Side-chain replacements in a nanobody designed against a PqqD family protein

The starting design was a nanobody (VHH) modelled against a PqqD family protein from Bacillota, with its CDR3 lying along a target strand and reaching the neighbouring helices. All structures, and every gain, loss or lack of change described here, were computed rather than measured.

Target sequence: MKIKSDYVMREVAGTYVVVPTGKTSIDFSGMISLNGTGAFLWKQLAEDKSEQDLLSAMLEEYETEKATARADISEFLKKLKEADLLE

Starting nanobody: QVQLVESGGGLVQPGGSLRLSCAASGFSLSGYNVQLLGWFRQAPGQGLEAVAAIKGRSKSTYYADSVKGRFTISRDNSKNTLYLQMNSLRAEDTAVYYCAASLALPKNFFVLKFYWGQGTLVTVSS

The predicted pose of the binder on its target:
Amino acid sequence: MKIKSDYVMREVAGTYVVVPTGKTSIDFSGMISLNGTGAFLWKQLAEDKSEQDLLSAMLEEYETEKATARADISEFLKKLKEADLLE
Amino acid sequence: QVQLVESGGGLVQPGGSLRLSCAASGFSLSGYNVQLLGWFRQAPGQGLEAVAAIKGRSKSTYYADSVKGRFTISRDNSKNTLYLQMNSLRAEDTAVYYCAASLALPKNFFVLKFYWGQGTLVTVSS
């Protein structure tokens, strides 16, 4: 799984906003905002990663329960798919 | 149902002023789930730019360098309305301006629900 190259993440007032890079795009369906943990996972997906790769990265970076992290990553990926942000 | 409706755009000469309004419905601007309230713009042939924002209830603000000292973001919680006061307008401020809100949802706070208005055109021309 990998983020589409035509979206970038910008920090705005402590919130991360994902916007399209195209100059004429007005399609807001792929625009989301992320908190700091969401931004961490977004950065991991700049390269092709599996759900297991994301879990391993999250457990190394944060003190969290494995089952909780797995469920949170699953929901995060679901939201990215719904917004059509994954290649 | 969340809605954001912009108004107050129009034609104005350089050096002039406009106040944009964004009427919100379906949520309270003062709600604890509000993470970001903001204005974005897209100039002709340009990408989307963040202009000004308020972080949730903390009143911490953001301004793009290009508008600092000229634009002021504010909200009136009793009217559930977000404002952008634009002073000393320049030709390069010509754009469609969009009001936006980012709301935290209880199930998954990694991805915040992001809502947009339809936009209001501001034209700065002699």

Residues are numbered sequentially along each chain, not by an antibody scheme. In CDR3, F110 and L112 made backbone hydrogen bonds with target N35 and S33, while F110 and V111 rested against the helices. Nanobody F114 and the framework residues F40, L48, Y98 and W116 covered a hydrophobic surface that included target V17, F28 and M31. CDR1 and CDR2 met the target at V12 and A13. Each round was compared with the baseline, the best design up to that point.

In round 1, F114Y in CDR3 greatly reduced predicted binding. The phenylalanine had lain against target V17, M31 and I32, whereas the tyrosine variant could not be placed reliably. The added hydroxyl may have been costly to bury among these nonpolar side chains.

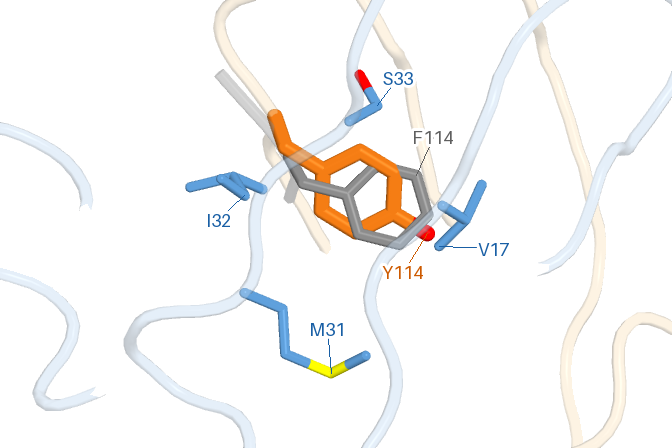
F114Y with target V17, M31, I32 and S33; close-ups show the old side chain in gray, the new one in orange and target residues in blue. Dashes in these pictures mark polar contacts in a single prediction; some don't hold up in repeat predictions, and the text doesn't count them.

Round 2 tested L112G in CDR3, which ranked higher and became the baseline. Glycine gave up the leucine's side-chain contact with target S33 but kept the backbone pairing and added another hydrogen bond to that residue. Nanobody Q35 also gained a bond to S33, and nanobody L105 reached target K79. Removing the side chain may have let the loop settle more closely against the strand.

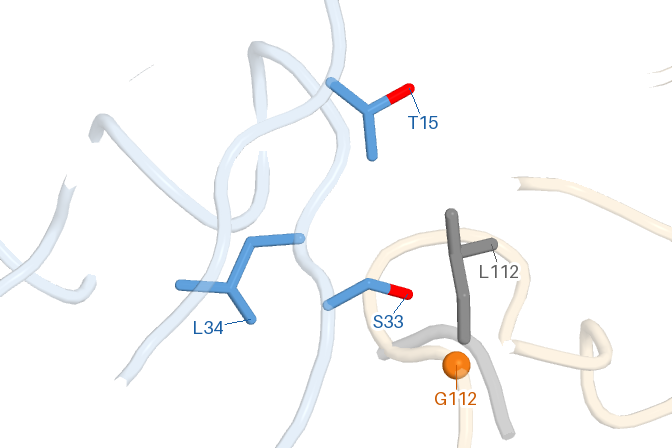
L112G with target T15, S33 and L34.

F114Y was repeated on this baseline in round 3 and ranked far lower. Phenylalanine now touched target S33 as well as its hydrophobic partners, and tyrosine again left the binding arrangement uncertain.

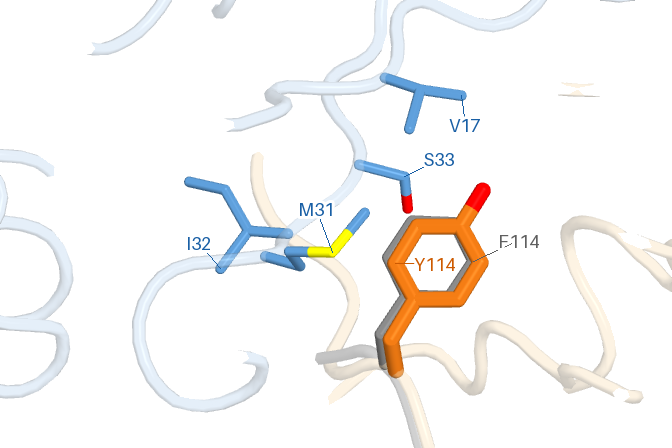
F114Y with target V17, M31, I32 and S33.

In round 4, K55N in CDR2 greatly improved predicted binding and was carried forward. Lysine had simply leaned on target A13. Asparagine kept that contact and hydrogen-bonded to the A13 backbone and to target T15, suggesting that its short amide suited this turn. Nanobody L36 also gained contact with T15, although G112 lost its extra bond to target S33.

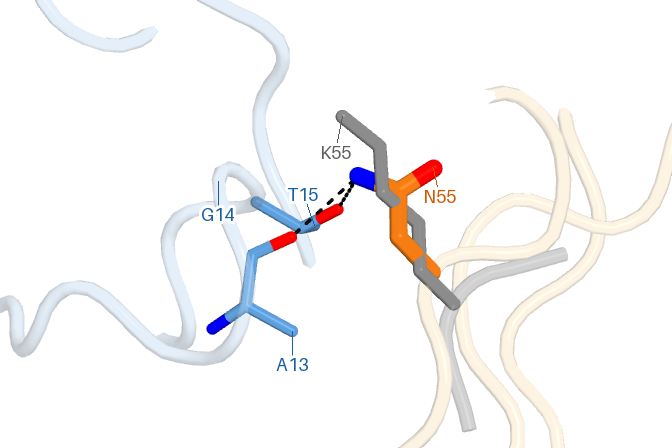
K55N with target A13, G14 and T15.

The G112Q variant of round 5 was predicted to bind worse. Glutamine preserved the backbone pairing with target S33 but added no contact. Elsewhere, nanobody N55 lost its bond to target T15, and nanobody L105 parted from target K79.

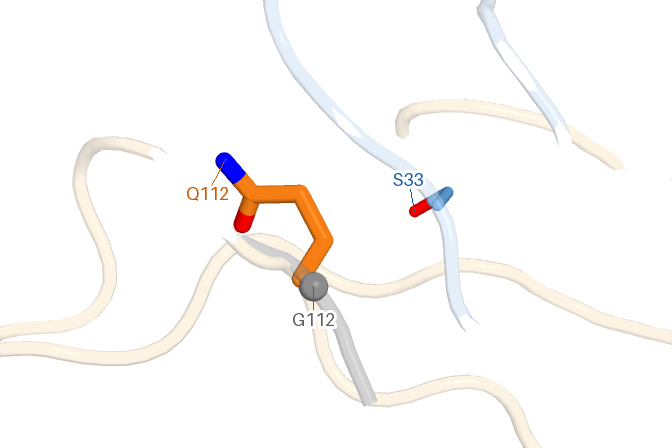
G112Q with target S33.

Round 6 introduced S102G in CDR3, and predicted binding was sharply reduced. Serine had hydrogen-bonded to target S33, which glycine only grazed. Contacts from nanobody F110 to target G38 and from nanobody F114 to S33 also disappeared, so the hydroxyl may have helped to position the loop.

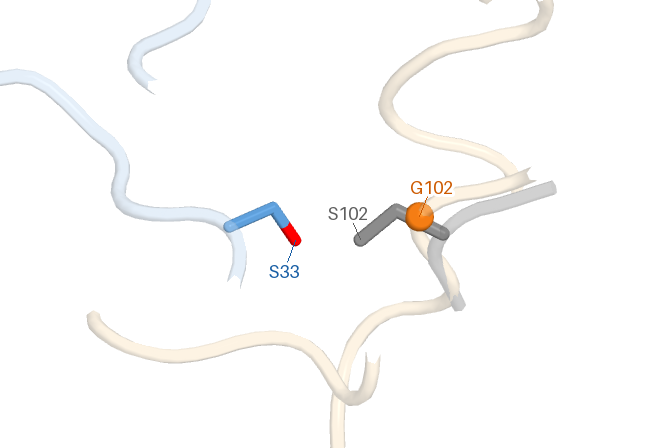
S102G with target S33.

V111I, in round 7, left predicted binding essentially unchanged, and valine was retained. Both side chains fitted between target I32 and L34 on the strand and F76 and K79 on the helix. The extra carbon found no new partner.

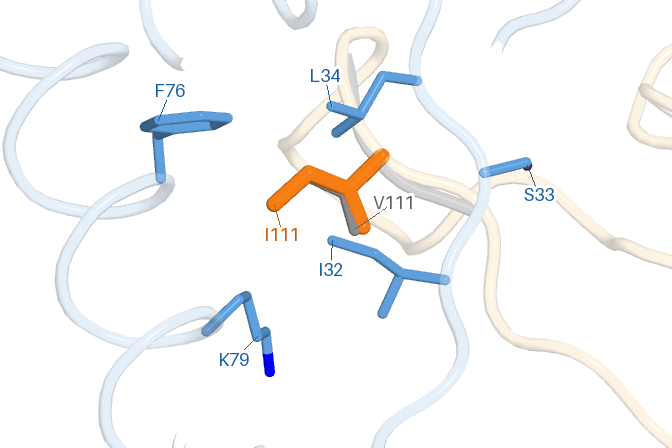
V111I with target I32, S33, L34, F76 and K79.

In round 8, G112D ranked lower. Aspartate kept the backbone bond to target S33, but the two contacts lost with glutamine were lost again, along with the bond from nanobody Q35 to S33. A side chain here appeared to disturb other parts of the interface.

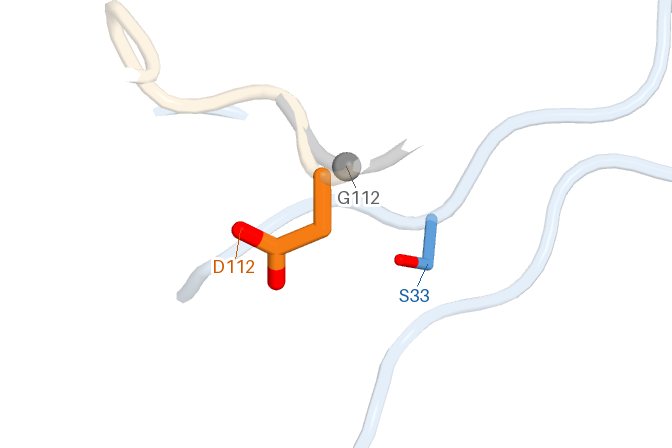
G112D with target S33.

Round 9 tested F110V, which ranked about level with the baseline and was not adopted. The ring had touched target N35, T37, G38, L41, M58, D72 and F76. Valine kept only the D72 contact and the backbone bond with N35, and nanobody N108 lost its bond to the D72 backbone. The contacts did not explain why so much packing was dispensable.

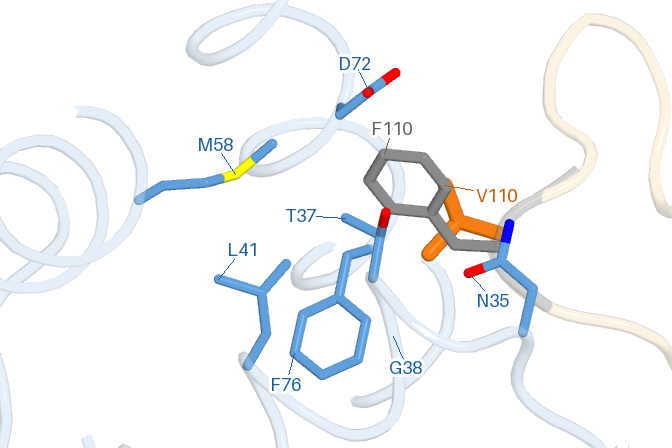
F110V with target N35, T37, G38, L41, M58, D72 and F76.

The replacement in round 10, V111W, was expected to reduce affinity. Tryptophan kept the valine's partners and extended to target L80, A83 and L85. However, nanobody F110 lost contact with target L41 and M58, and nanobody N108 lost its bond to target D72. The bulky ring probably gained its reach by displacing its neighbours.

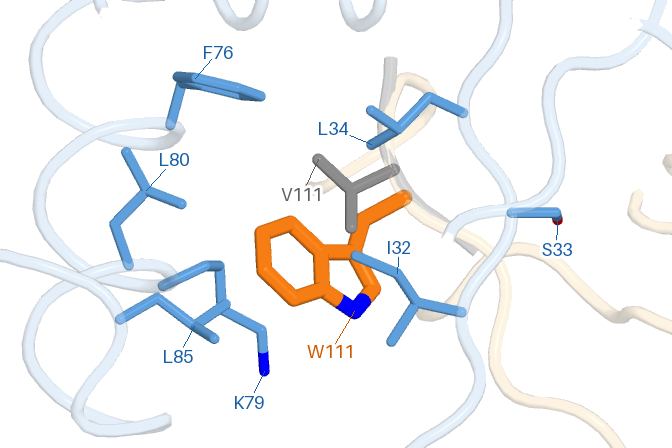
V111W with target I32, S33, L34, F76, K79, L80 and L85.

With S102Y in round 11, the nanobody was predicted to bind far worse. No reliable complex was obtained, possibly because the space in which serine bonded to target S33 could not hold an aromatic ring.

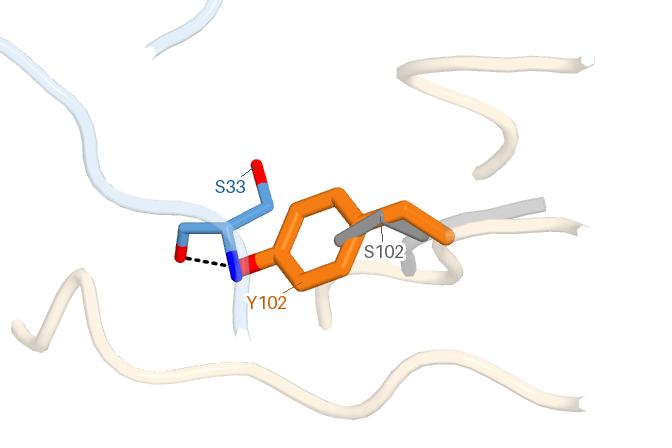
S102Y with target S33.

In round 12, F110H made no appreciable difference to predicted binding, and phenylalanine stayed. Histidine kept the backbone pairing with target N35, still touched T37 and added hydrogen bonds to N35 and D72, but left G38, L41, M58 and F76. Nanobody N108 switched its bond from the backbone of target D72 to that of E75. As with valine, the preserved backbone pairing may have mattered more than the side chain.

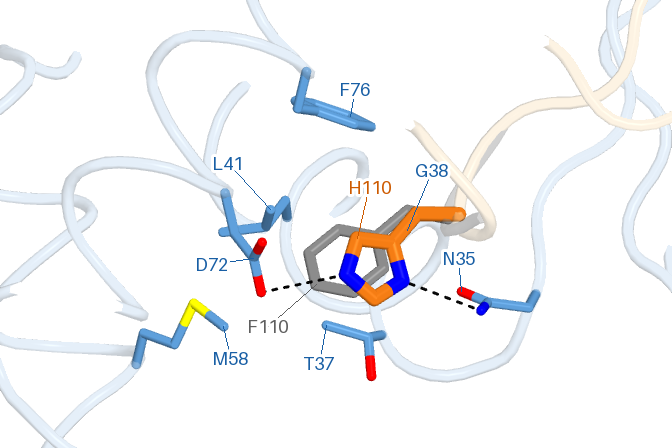
F110H with target N35, T37, G38, L41, M58, D72 and F76.

S102R ranked far lower in round 13. With a long, charged side chain replacing the hydroxyl that bonded to target S33, the nanobody could not be positioned with confidence. Together with glycine and tyrosine, this suggested that the site needed both small size and a hydrogen-bonding group.

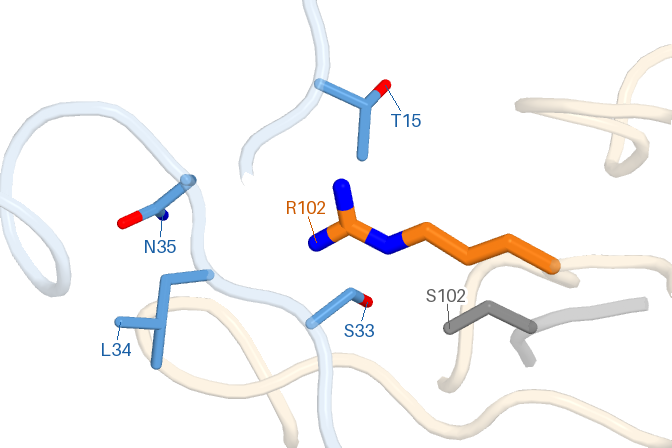
S102R with target T15, S33, L34 and N35.

Round 14 introduced N108T in CDR3, which left predicted binding about the same and was not kept. Threonine lost the asparagine's hydrogen bond to the backbone of target D72, but stayed against E75 and also touched K79 on the same helix, perhaps in compensation.

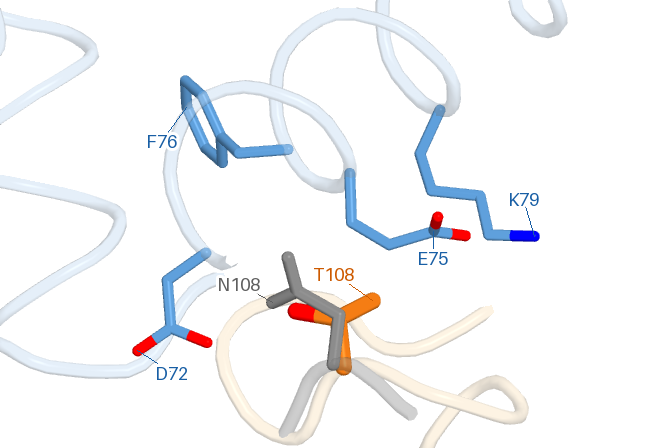
N108T with target D72, E75, F76 and K79.

In round 15, L105D in CDR3 was expected to enhance affinity and entered the baseline. Leucine had rested against target K79, and aspartate kept that contact while forming a salt bridge with it. The attraction apparently outweighed any repulsion from the nearby target E75.

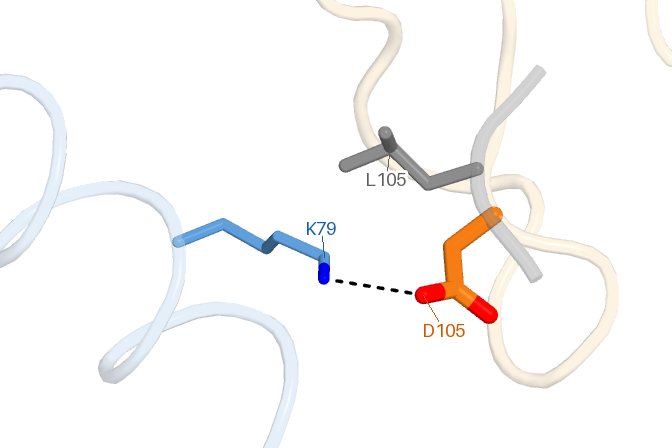
L105D with target K79.

Round 16 tested N108S, and predicted binding was reduced. Serine touched target K79 but lost both the bond to D72 and the contact with E75. New contacts from nanobody F40, Q42 and F110 to target V17, T24 and N35, respectively, did not make up the difference. Threonine had kept the E75 contact, which may explain why it was tolerated, although it was tested on an earlier baseline.

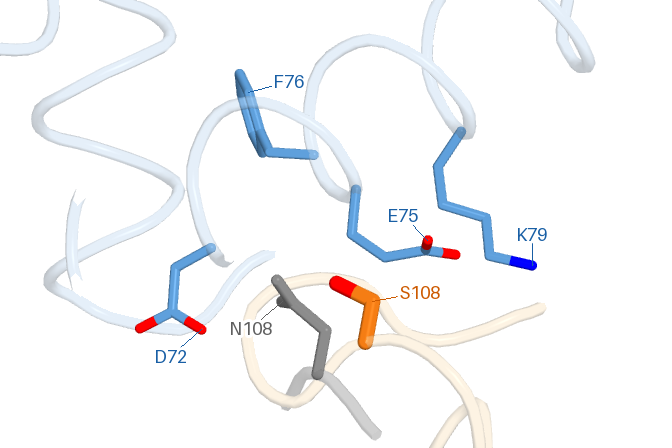
N108S with target D72, E75, F76 and K79.

In round 17, G112T was predicted to bind much worse. Threonine kept the backbone pairing and added a side-chain hydrogen bond to target S33. However, nanobody L36 and D105 no longer lay closely against target V12 and K79, and nanobody N55 lost its bond to target T15. Accommodating the branched side chain seemed to cost more than the new bond returned.

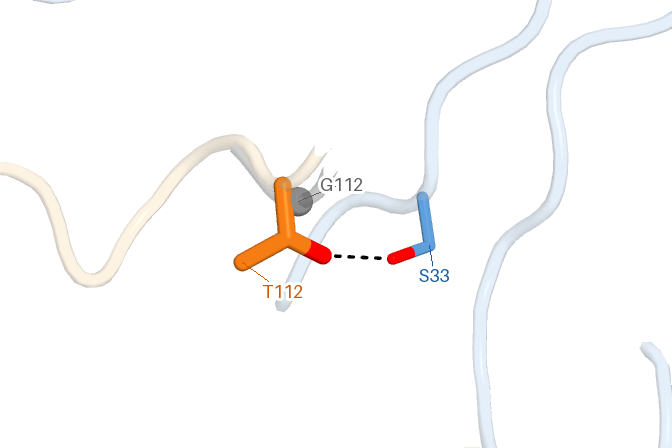
G112T with target S33.

The best design of the series was K55N/L105D/L112G, which ranked far above the start and had a confidently modelled interface.

Its sequence: QVQLVESGGGLVQPGGSLRLSCAASGFSLSGYNVQLLGWFRQAPGQGLEAVAAINGRSKSTYYADSVKGRFTISRDNSKNTLYLQMNSLRAEDTAVYYCAASLADPKNFFVGKFYWGQGTLVTVSS

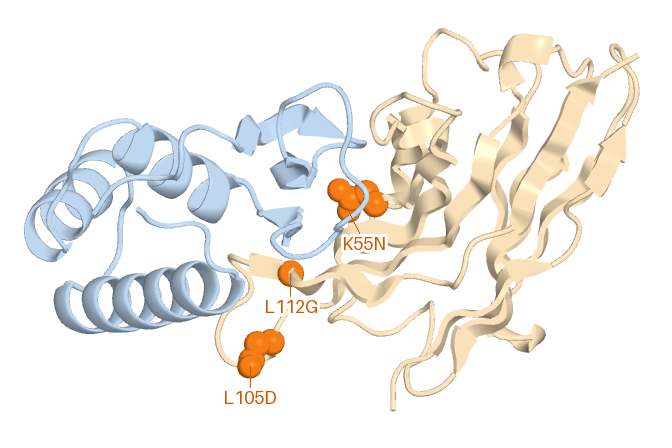
The whole final complex, with the target in pale blue, the nanobody in pale orange and the side chains changed by K55N/L105D/L112G as orange spheres.

Overall, the predictions favoured a binder whose CDR3 backbone paired with target S33 and N35, with glycine at binder position 112 and a small hydrogen-bonding serine at 102. They favoured phenylalanine at 114 against target V17, M31 and I32, beside the framework contacts with target F28 and M31, and valine or isoleucine at 111 between strand and helix. Short polar side chains were preferred where the target offered a partner: asparagine at 55 for target A13 and T15, and aspartate at 105 for target K79. Binder position 110 accepted phenylalanine, valine or histidine, and 108 accepted asparagine or threonine. The predictions disfavoured tyrosine at 114, tryptophan at 111, serine at 108, removal of the serine at 102 or its exchange for a bulky residue, and every side chain tested at 112.